# Substitutions in a nanobody modelled against a Burkholderiales ATPase

The starting design was a 126-residue nanobody that sat against a helical patch of its target, an ATPase with chaperone activity from Burkholderiales (the sequence may be a single domain of it). Every structure and binding effect described here was computed, not measured.

Target sequence: MNDSITLPASFVSLYQPEGRTRPELPLREIAERHELCEDMAQMLAEPARALPLALGITEADVLERMHAVAGADDTGLSPAEATWVVRRLAELLGWPDPGA

Starting nanobody: EVQLVESGGGVVQPGGSLRLSCAASGFTFSYYWMHWVRQAPGKGPEWVSSISQKGDKTLYADSVKGRFTISRDNSKNTLYLQMNSLRPEDTALYYCARTPIPFALLGTYKGYFSYSSQGTLVTVSS

Modelled complex:
């Protein structure tokens, strides 16, 4: 896959041991995981955008709920992947990064 | 390129059976929940059934529960719908769809699907 070098550094770093530059997985596999995680963030964006007004809750509260959704056993995501999804979701929505 | 191709539709008498197939390509099939959605003539899309990534969880609309069985074969990148005891109201164009999560976890988006293929037509008539 000749375009694997276009993967976000933030995503590739999920598979890099601390202090290492080489990821633990083949880049092809990382790209497949990225497609799944990006699809999840994109799918959650529209429903998440509506929730603060609909429920009277904060954007941070919504992201916490979405973190629980992304981290559910039914998703097949690792904890690191679920965190990435929620941070990507915040980025898509223009909301504050929950990791800041 | 993501492709989902449905097949197995046809004309059948009430009480009959059909088995639909959905051949998937261009993505990692085993990473996604898969769904069947149908659209009767002159109506909007209706969710029919969903199946988890490994096939260990299945969900059905009340209107088809007990009559339809969803399954998948990840080695063949294929989703199936076995339809038994068919009724005239099952007449519809049937589509498959993928999602990264089950819509049931969101609650408010259970019926949201946009189809990306031609579907396969099921006609149940005497």
């Amino acid at each position: 896959m000749n375009d694997s070098i276009t993967l976000p550094a933030s995503f590739v770093s999920l598979y890099q041991p601390e202090g290492r530059t080489r990821p633990e997985l083949p880049l092809r596999e990382i790209a497949e995981r990225h497609e799944l995680c990006e699809d999840m963030a994109q799918m959650l964006a529209e429903p998440a955008r509506a929730l603060p007004l609909a429920l009277g809750i904060t954007e941070a509260d919504v992201l916490e709920r979405m973190h629980a959704v992304a981290g559910a056993d039914d998703t097949g995501l690792s904890p690191a992947e679920a965190t990435w999804v929620v941070r990507r979701l915040a980025e898509l929505l223009g909301w504050p990064d929950p990791g800041a | 390129e993501v492709q989902l191709v449905e097949s197995g539709g046809g004309v059948v008498q009430p009480g009959g059976s059909l088995r639909l197939s959905c051949a998937a390509s261009g993505f990692t099939f085993s990473y996604y929940w898969m769904h069947w959605v149908r659209q009767a003539p002159g109506k909007g899309p209706e969710w029919v059934s969903s199946i988890s990534q490994k096939g260990d969880k299945t969900l059905y609309a009340d209107s088809v529960k007990g009559r339809f069985t969803i399954s998948r074969d990840n080695s063949k990148n294929t989703l199936y719908l076995q339809m038994n005891s068919l009724r005239p109201e099952d007449t519809a164009l049937y589509y498959c769809a993928r999602t990264p999560i089950p819509f049931a976890l969101l609650g408010t988006y259970k019926g949201y699907f946009s189809y990306s293929s031609q579907g396969t037509l099921v006609t149940v008539s005497s």

Residues are numbered sequentially along each chain, not by an antibody scheme. The binder's Y31 lay against target E32, R33 and L36, while its Y32 touched L36 and hydrogen-bonded to D39, which also formed a salt bridge with binder R98. Binder T99, P100 and I101 gathered around the target's M40 and M43, and binder Y109 met target P47. The binder's W33, Q53, K57 and P102 all contacted target D74.

## Trial 1: F103M

The binder's F103, which had no steady contact with the target, became methionine. Predicted binding was essentially unchanged, and the starting sequence remained the working design. Methionine found no lasting partner either, which probably explains why the exchange mattered so little.

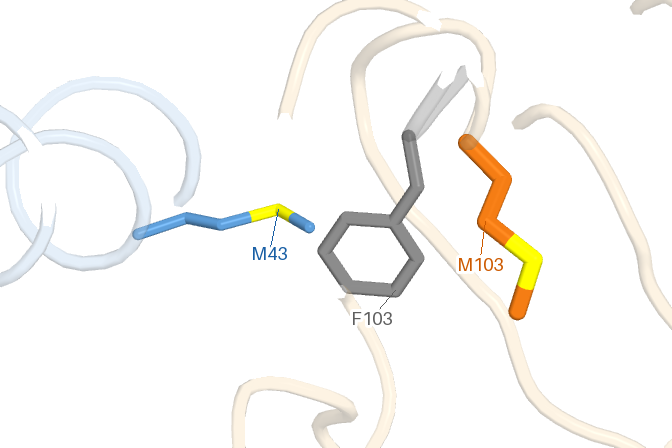
F103M near target M43, with the old side chain in gray, the new one in orange and target residues in blue. The close-ups each come from a single predicted structure, whose polar contacts are dashed; the text follows the consensus of the predictions, so the two can differ.

## Trial 2: I101L

Leucine replaced the binder's I101, which rested against target M40 and M43. Predicted affinity was higher, and I101L entered the working design.

Leucine kept both methionine contacts and also reached target L44 and V69, although binder W33 and K57 lost contacts with target D74. Leucine is the same size as isoleucine but branches farther from the backbone, a shape that seems to suit this hydrophobic pocket better.

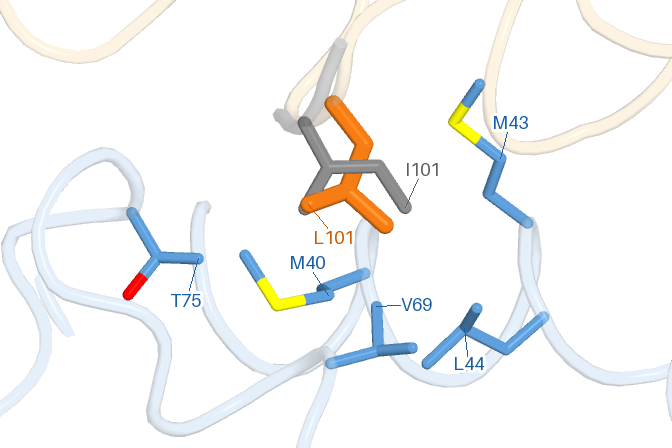
I101L among target M40, M43, L44, V69 and T75.

## Trial 3: P100I

The binder's P100, nestled against target D39, M40 and M43, was changed to isoleucine. By the model, this variant was far less likely to bind, and proline stayed. No reliable bound arrangement emerged, so there were no new contacts to inspect. Proline restricts the backbone, and it may have held the loop in the shape its neighbours needed.

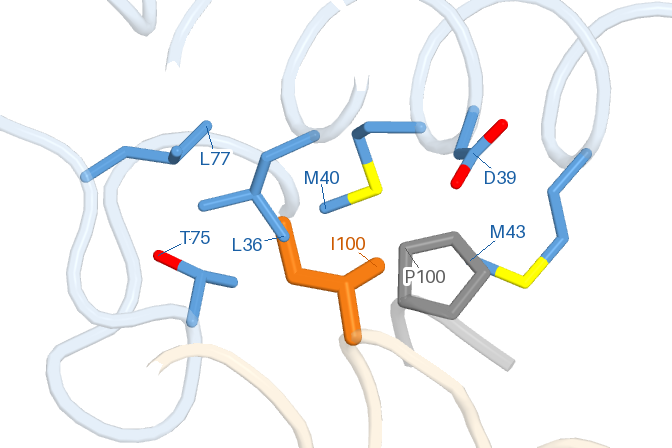
P100I with target L36, D39, M40, M43, T75 and L77.

## Trial 4: T28K

Lysine took the place of the binder's T28, which hydrogen-bonded to target E32. The predicted effect was positive, and T28K was carried forward.

The lysine lay against E32 without that hydrogen bond, and binder L101 picked up a contact with target T75. A positive charge plausibly suits this largely acidic stretch of the target, though no salt bridge appeared.

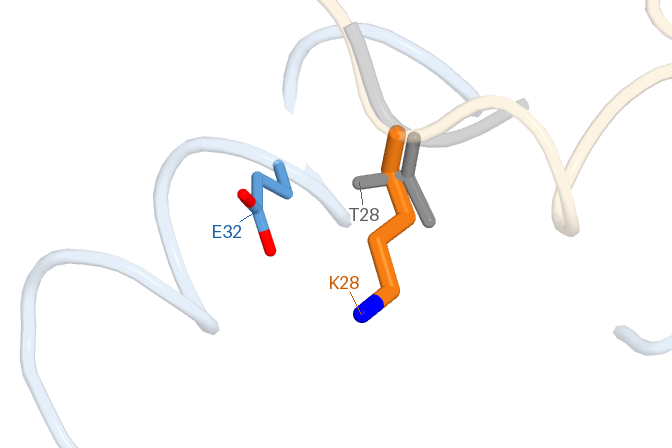
T28K beside target E32.

## Trial 5: F27M and L101F

Binder F27, which only grazed target E35, became methionine, while L101, then touching target M40, L44, V69 and T75, became phenylalanine. Predicted binding was reduced, and neither substitution was kept.

M27 made no steady contact. F101 met target M40, M43 and L44 but not V69 or T75. Binder W33 and P102 regained contacts with target D74, but binder Y32 lost its hydrogen bond to D39 and binder L106 left M43. The ring may have been too bulky for the pocket, although its effect cannot be separated from that of F27M.

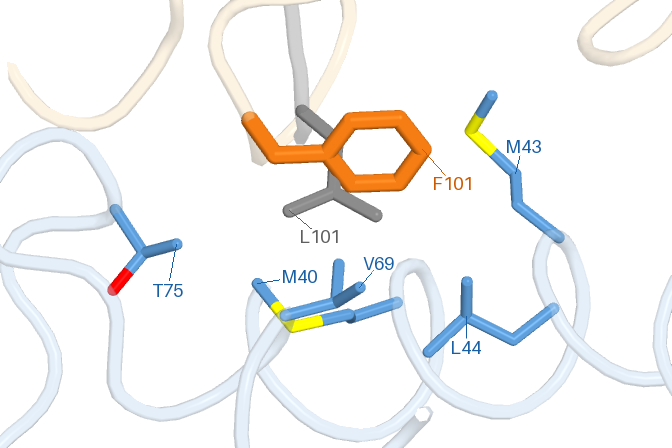
L101F among target M40, M43, L44, V69 and T75.

## Trial 6: L101V

The binder's L101, in contact with target M40, L44, V69 and T75, was shortened to valine. The variant was expected to be a weaker binder, so leucine remained.

Valine reached only M40. Binder W33 and P102 again gained contacts with target D74, but these apparently could not make up for an underfilled pocket.

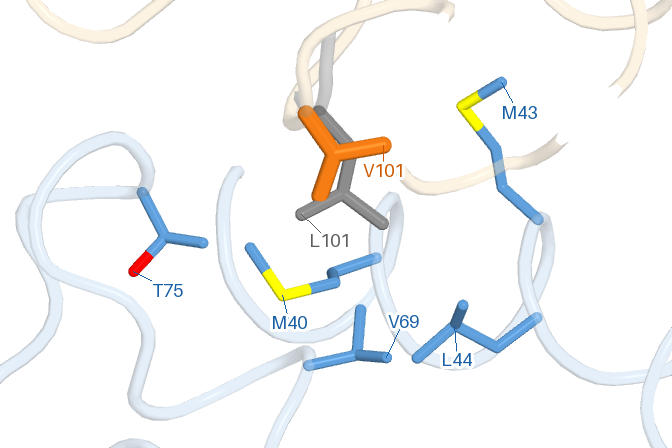
L101V with target M40, M43, L44, V69 and T75.

## Trial 7: Y32N

Asparagine replaced the binder's Y32, which leaned on target L36 and hydrogen-bonded to D39. Predicted affinity was far lower, and the substitution was dropped.

The variant could not be placed on the target with confidence. Asparagine can form hydrogen bonds, but it is much shorter than tyrosine and probably could not both cover L36 and reach D39.

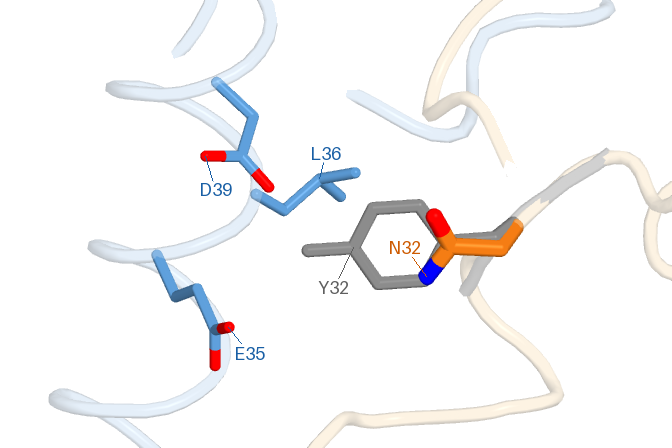
Y32N, with the variant laid onto the earlier design's pose, beside target E35, L36 and D39.

## Trial 8: L101V and L105D

Valine again replaced binder L101, the partner of target M40, L44, V69 and T75, while aspartate replaced binder L105, which brushed V69. The predicted effect was negative, and both leucines stayed.

V101 touched only M40, and D105 had no steady partner, while binder W33 and P102 gained contacts with target D74. Valine alone had already lowered predicted binding, so the shortened side chain may be explanation enough. The aspartate's own effect remained unclear.

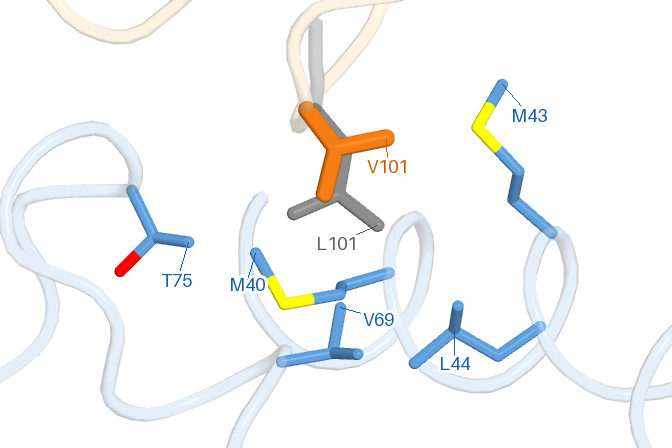
L101V, from the paired substitution, among target M40, M43, L44, V69 and T75.

## Trial 9: Y31K

The binder's Y31, which lay across target E32, R33 and L36, became lysine. Predicted binding was sharply reduced, and the working design kept its tyrosine.

Lysine held on to L36 alone and brought its positive charge close to target R33. Repulsion and the loss of the broad aromatic surface probably both contributed. Even an acidic helix can present a basic residue as the nearest neighbour.

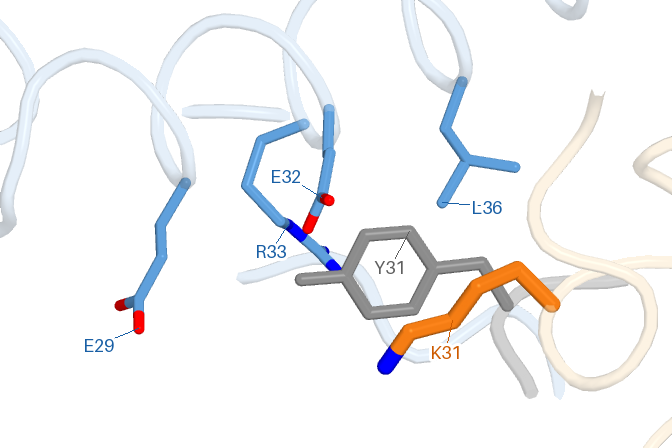
Y31K beside target E29, E32, R33 and L36.

## Trial 10: W33Y

Binder W33, by now only in glancing contact with target D74, was changed to tyrosine. Predicted affinity was about the same, and the working design stayed as it was.

Tyrosine touched D74 just as lightly, and binder L101 lost its contact with target T75. Either aromatic ring seemed acceptable at this peripheral position.

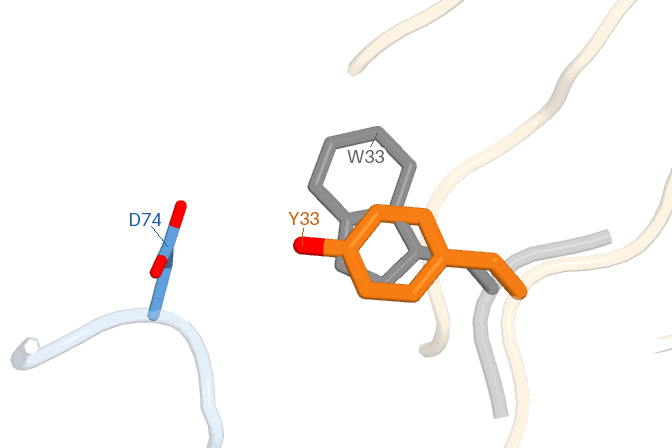
W33Y next to target D74.

## Trial 11: Y31E and Y32R

Glutamate replaced binder Y31, which covered target E32, R33 and L36, and arginine replaced binder Y32, which touched L36 and hydrogen-bonded to D39. The result was expected to be a much weaker binder and was set aside.

The new charges did find partners. E31 formed a salt bridge with target R33, though it lost E32 and L36, and binder R32 bridged to target E35 and D39 while still touching L36. Binder W33 and P102 also gained contacts with target D74. Exposed salt bridges often yield little because charged groups must shed water to pair, so they may have been a poor trade for the rings. Neither substitution can be blamed alone.

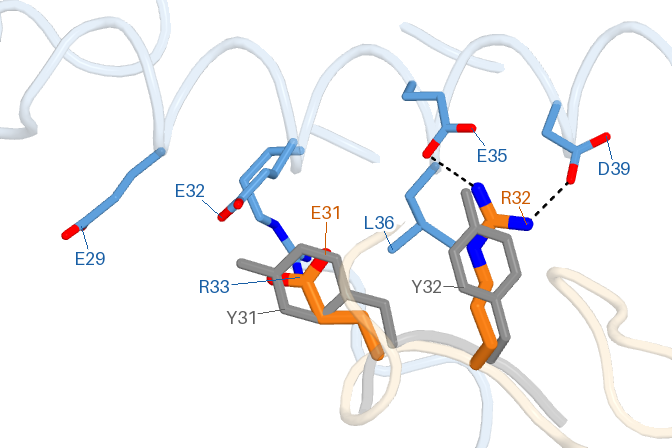
Y31E and Y32R with target E29, E32, R33, E35, L36 and D39.

## Trial 12: S52N and F103I

Binder S52 became asparagine and F103 became isoleucine; neither old residue had a steady target contact. By the model, this variant was more likely to bind, and both substitutions joined the working design.

N52 still had no steady partner, I103 just skimmed target M43, and binder L101 lost its contact with target T75. These contacts do not explain the gain, and neither substitution was tested alone.

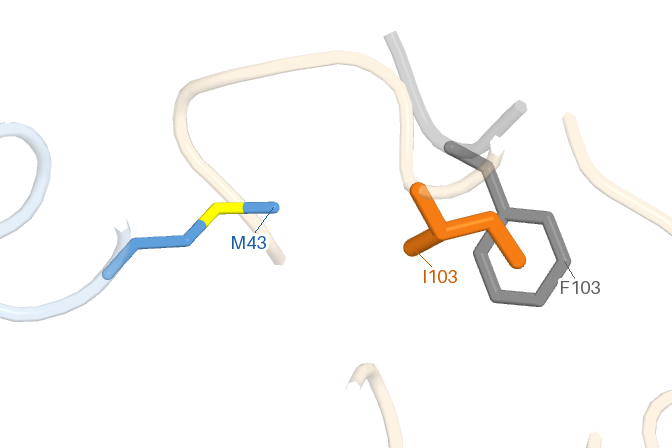
F103I near target M43.

## Trial 13: L101W

Tryptophan replaced the binder's L101, now seated against target M40, M43, L44 and V69. Predicted affinity was lower, and leucine was retained.

Tryptophan kept all those partners, added target A70 and T75, and hydrogen-bonded to the backbone of M40. The contacts alone therefore do not account for the outcome. Fitting so large a ring may have strained the pocket or the loop.

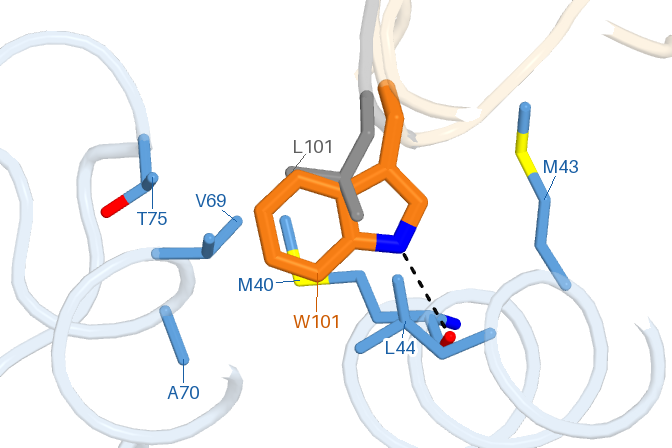
L101W among target M40, M43, L44, V69, A70 and T75.

## Trial 14: Q53H and Y112R

Binder Q53, hydrogen-bonded to the backbone of target D74, became histidine, and binder Y112, at the fringe of target D39 and Q42, became arginine. Predicted binding was reduced, and the pair was not kept.

H53 lost the hydrogen bond and only brushed target D74 and T75, while R112 formed a salt bridge with D39. The lost bond may have mattered, or the arginine may have been redundant where binder R98 already paired with D39. The trial could not separate the two effects.

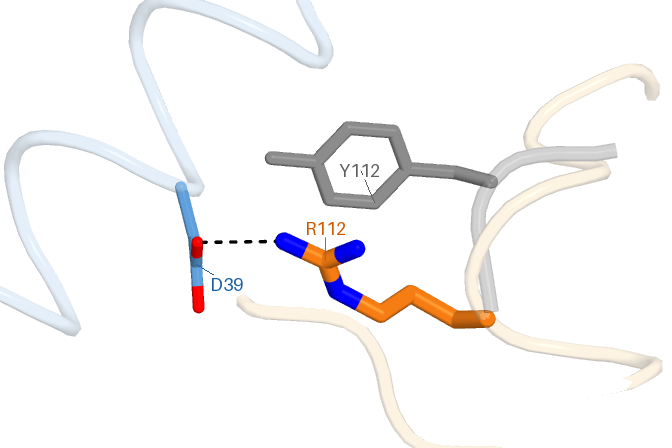
Y112R beside target D39, with the old binder laid onto the new pose.

## Trial 15: L101M and I103V

Methionine replaced binder L101, which contacted target M40, M43, L44 and V69, and valine replaced binder I103, which grazed M43. The predicted effect was roughly neutral, leaving the working design unchanged.

Both new residues reproduced the old contacts. Binder W33 also regained its hold on target D74, and binder Q53 its hydrogen bond to the backbone of T75. Flexible and close to leucine in size, methionine appeared to fill the pocket comparably, at least alongside I103V.

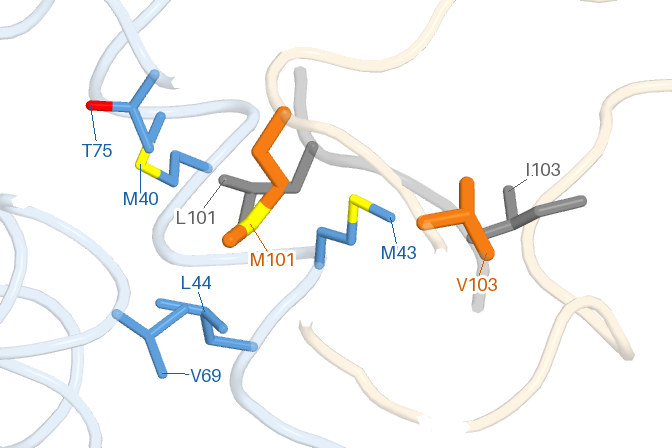
L101M and I103V with target M40, M43, L44, V69 and T75.

## Trial 16: Y32R and P102Y

Binder Y32, which rested on target L36 and D39 and hydrogen-bonded to the latter, became arginine. Binder P102, in faint contact with target M43, became tyrosine. The model made this variant far less likely to bind, and it was discarded.

No trustworthy complex was predicted. Losing Y32 is a plausible cause, since the other variants lacking it also fared very badly, but removing a proline could have disturbed the loop as well.

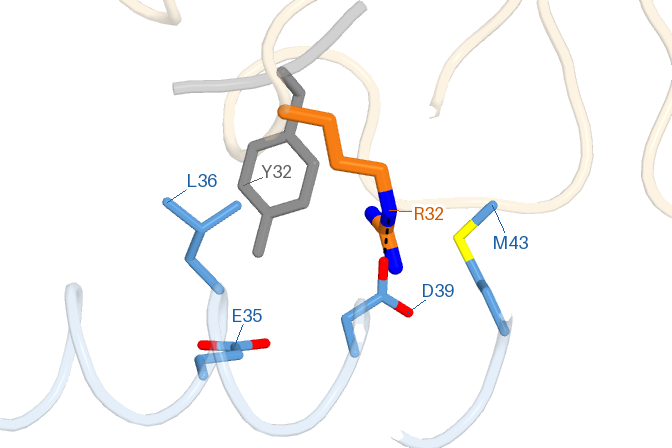
Y32R with target E35, L36, D39 and M43.

## Trial 17: Y31K

Lysine again replaced binder Y31, still lying against target E32, R33 and L36, this time in a design carrying S52N and F103I. Predicted affinity was far lower, and tyrosine stayed.

As before, lysine touched L36 and sat near the like charge of R33. Binder K28 also lost its contact with target E32. The repeat suggests a local mismatch that substitutions elsewhere did not relieve.

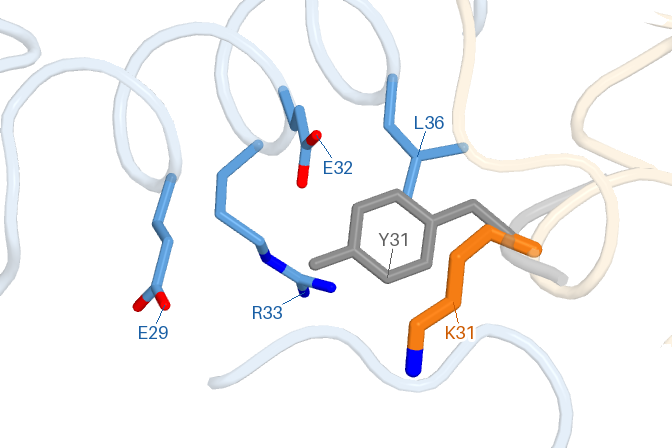
Y31K with target E29, E32, R33 and L36.

## The best design and what the target wants

The highest-ranked variant was the working design from trial 12, carrying T28K, S52N, I101L and F103I. It was expected to be a much stronger binder than the start, and its interface was modelled with confidence.

Final nanobody: EVQLVESGGGVVQPGGSLRLSCAASGFKFSYYWMHWVRQAPGKGPEWVSSINQKGDKTLYADSVKGRFTISRDNSKNTLYLQMNSLRPEDTALYYCARTPLPIALLGTYKGYFSYSSQGTLVTVSS

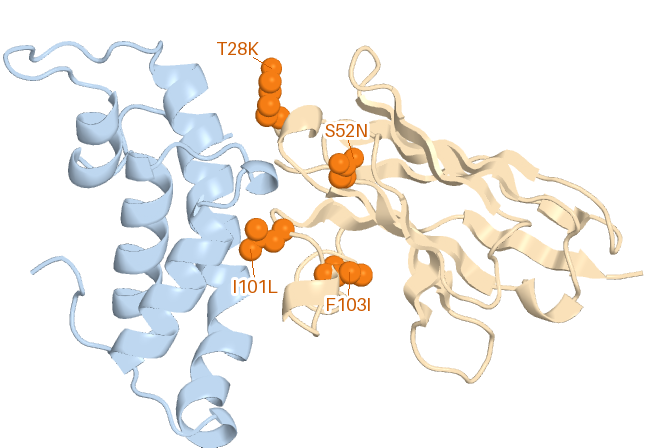
The whole final complex, with the target in pale blue, the binder in pale orange and the side chains that differ from the start as orange spheres.

The predictions favor tyrosine at binder positions 31 and 32, the first spread over target E32, R33 and L36, and the second touching L36 and hydrogen-bonding to D39. They also favor proline at binder position 100, against target D39, M40 and M43. At binder position 101, they prefer a medium-sized hydrophobic side chain that reaches target L44 and V69: leucine, or perhaps methionine.

Around that core, the best model placed binder K28 against target E32, paired binder R98 with E35 and D39, and hydrogen-bonded binder Q53 to the backbone of D74. Binder T99 and L106 covered target M43, with L106 also reaching P47. The binder's N52 and I103 were favored as a pair, for no clear structural reason.

The predictions argue against replacing either tyrosine or P100, putting a positive charge beside target R33, or giving position 101 a side chain that is short, branched near the backbone or aromatic. Extra salt bridges and contacts with target D74 did not rescue predicted binding when that core was disturbed.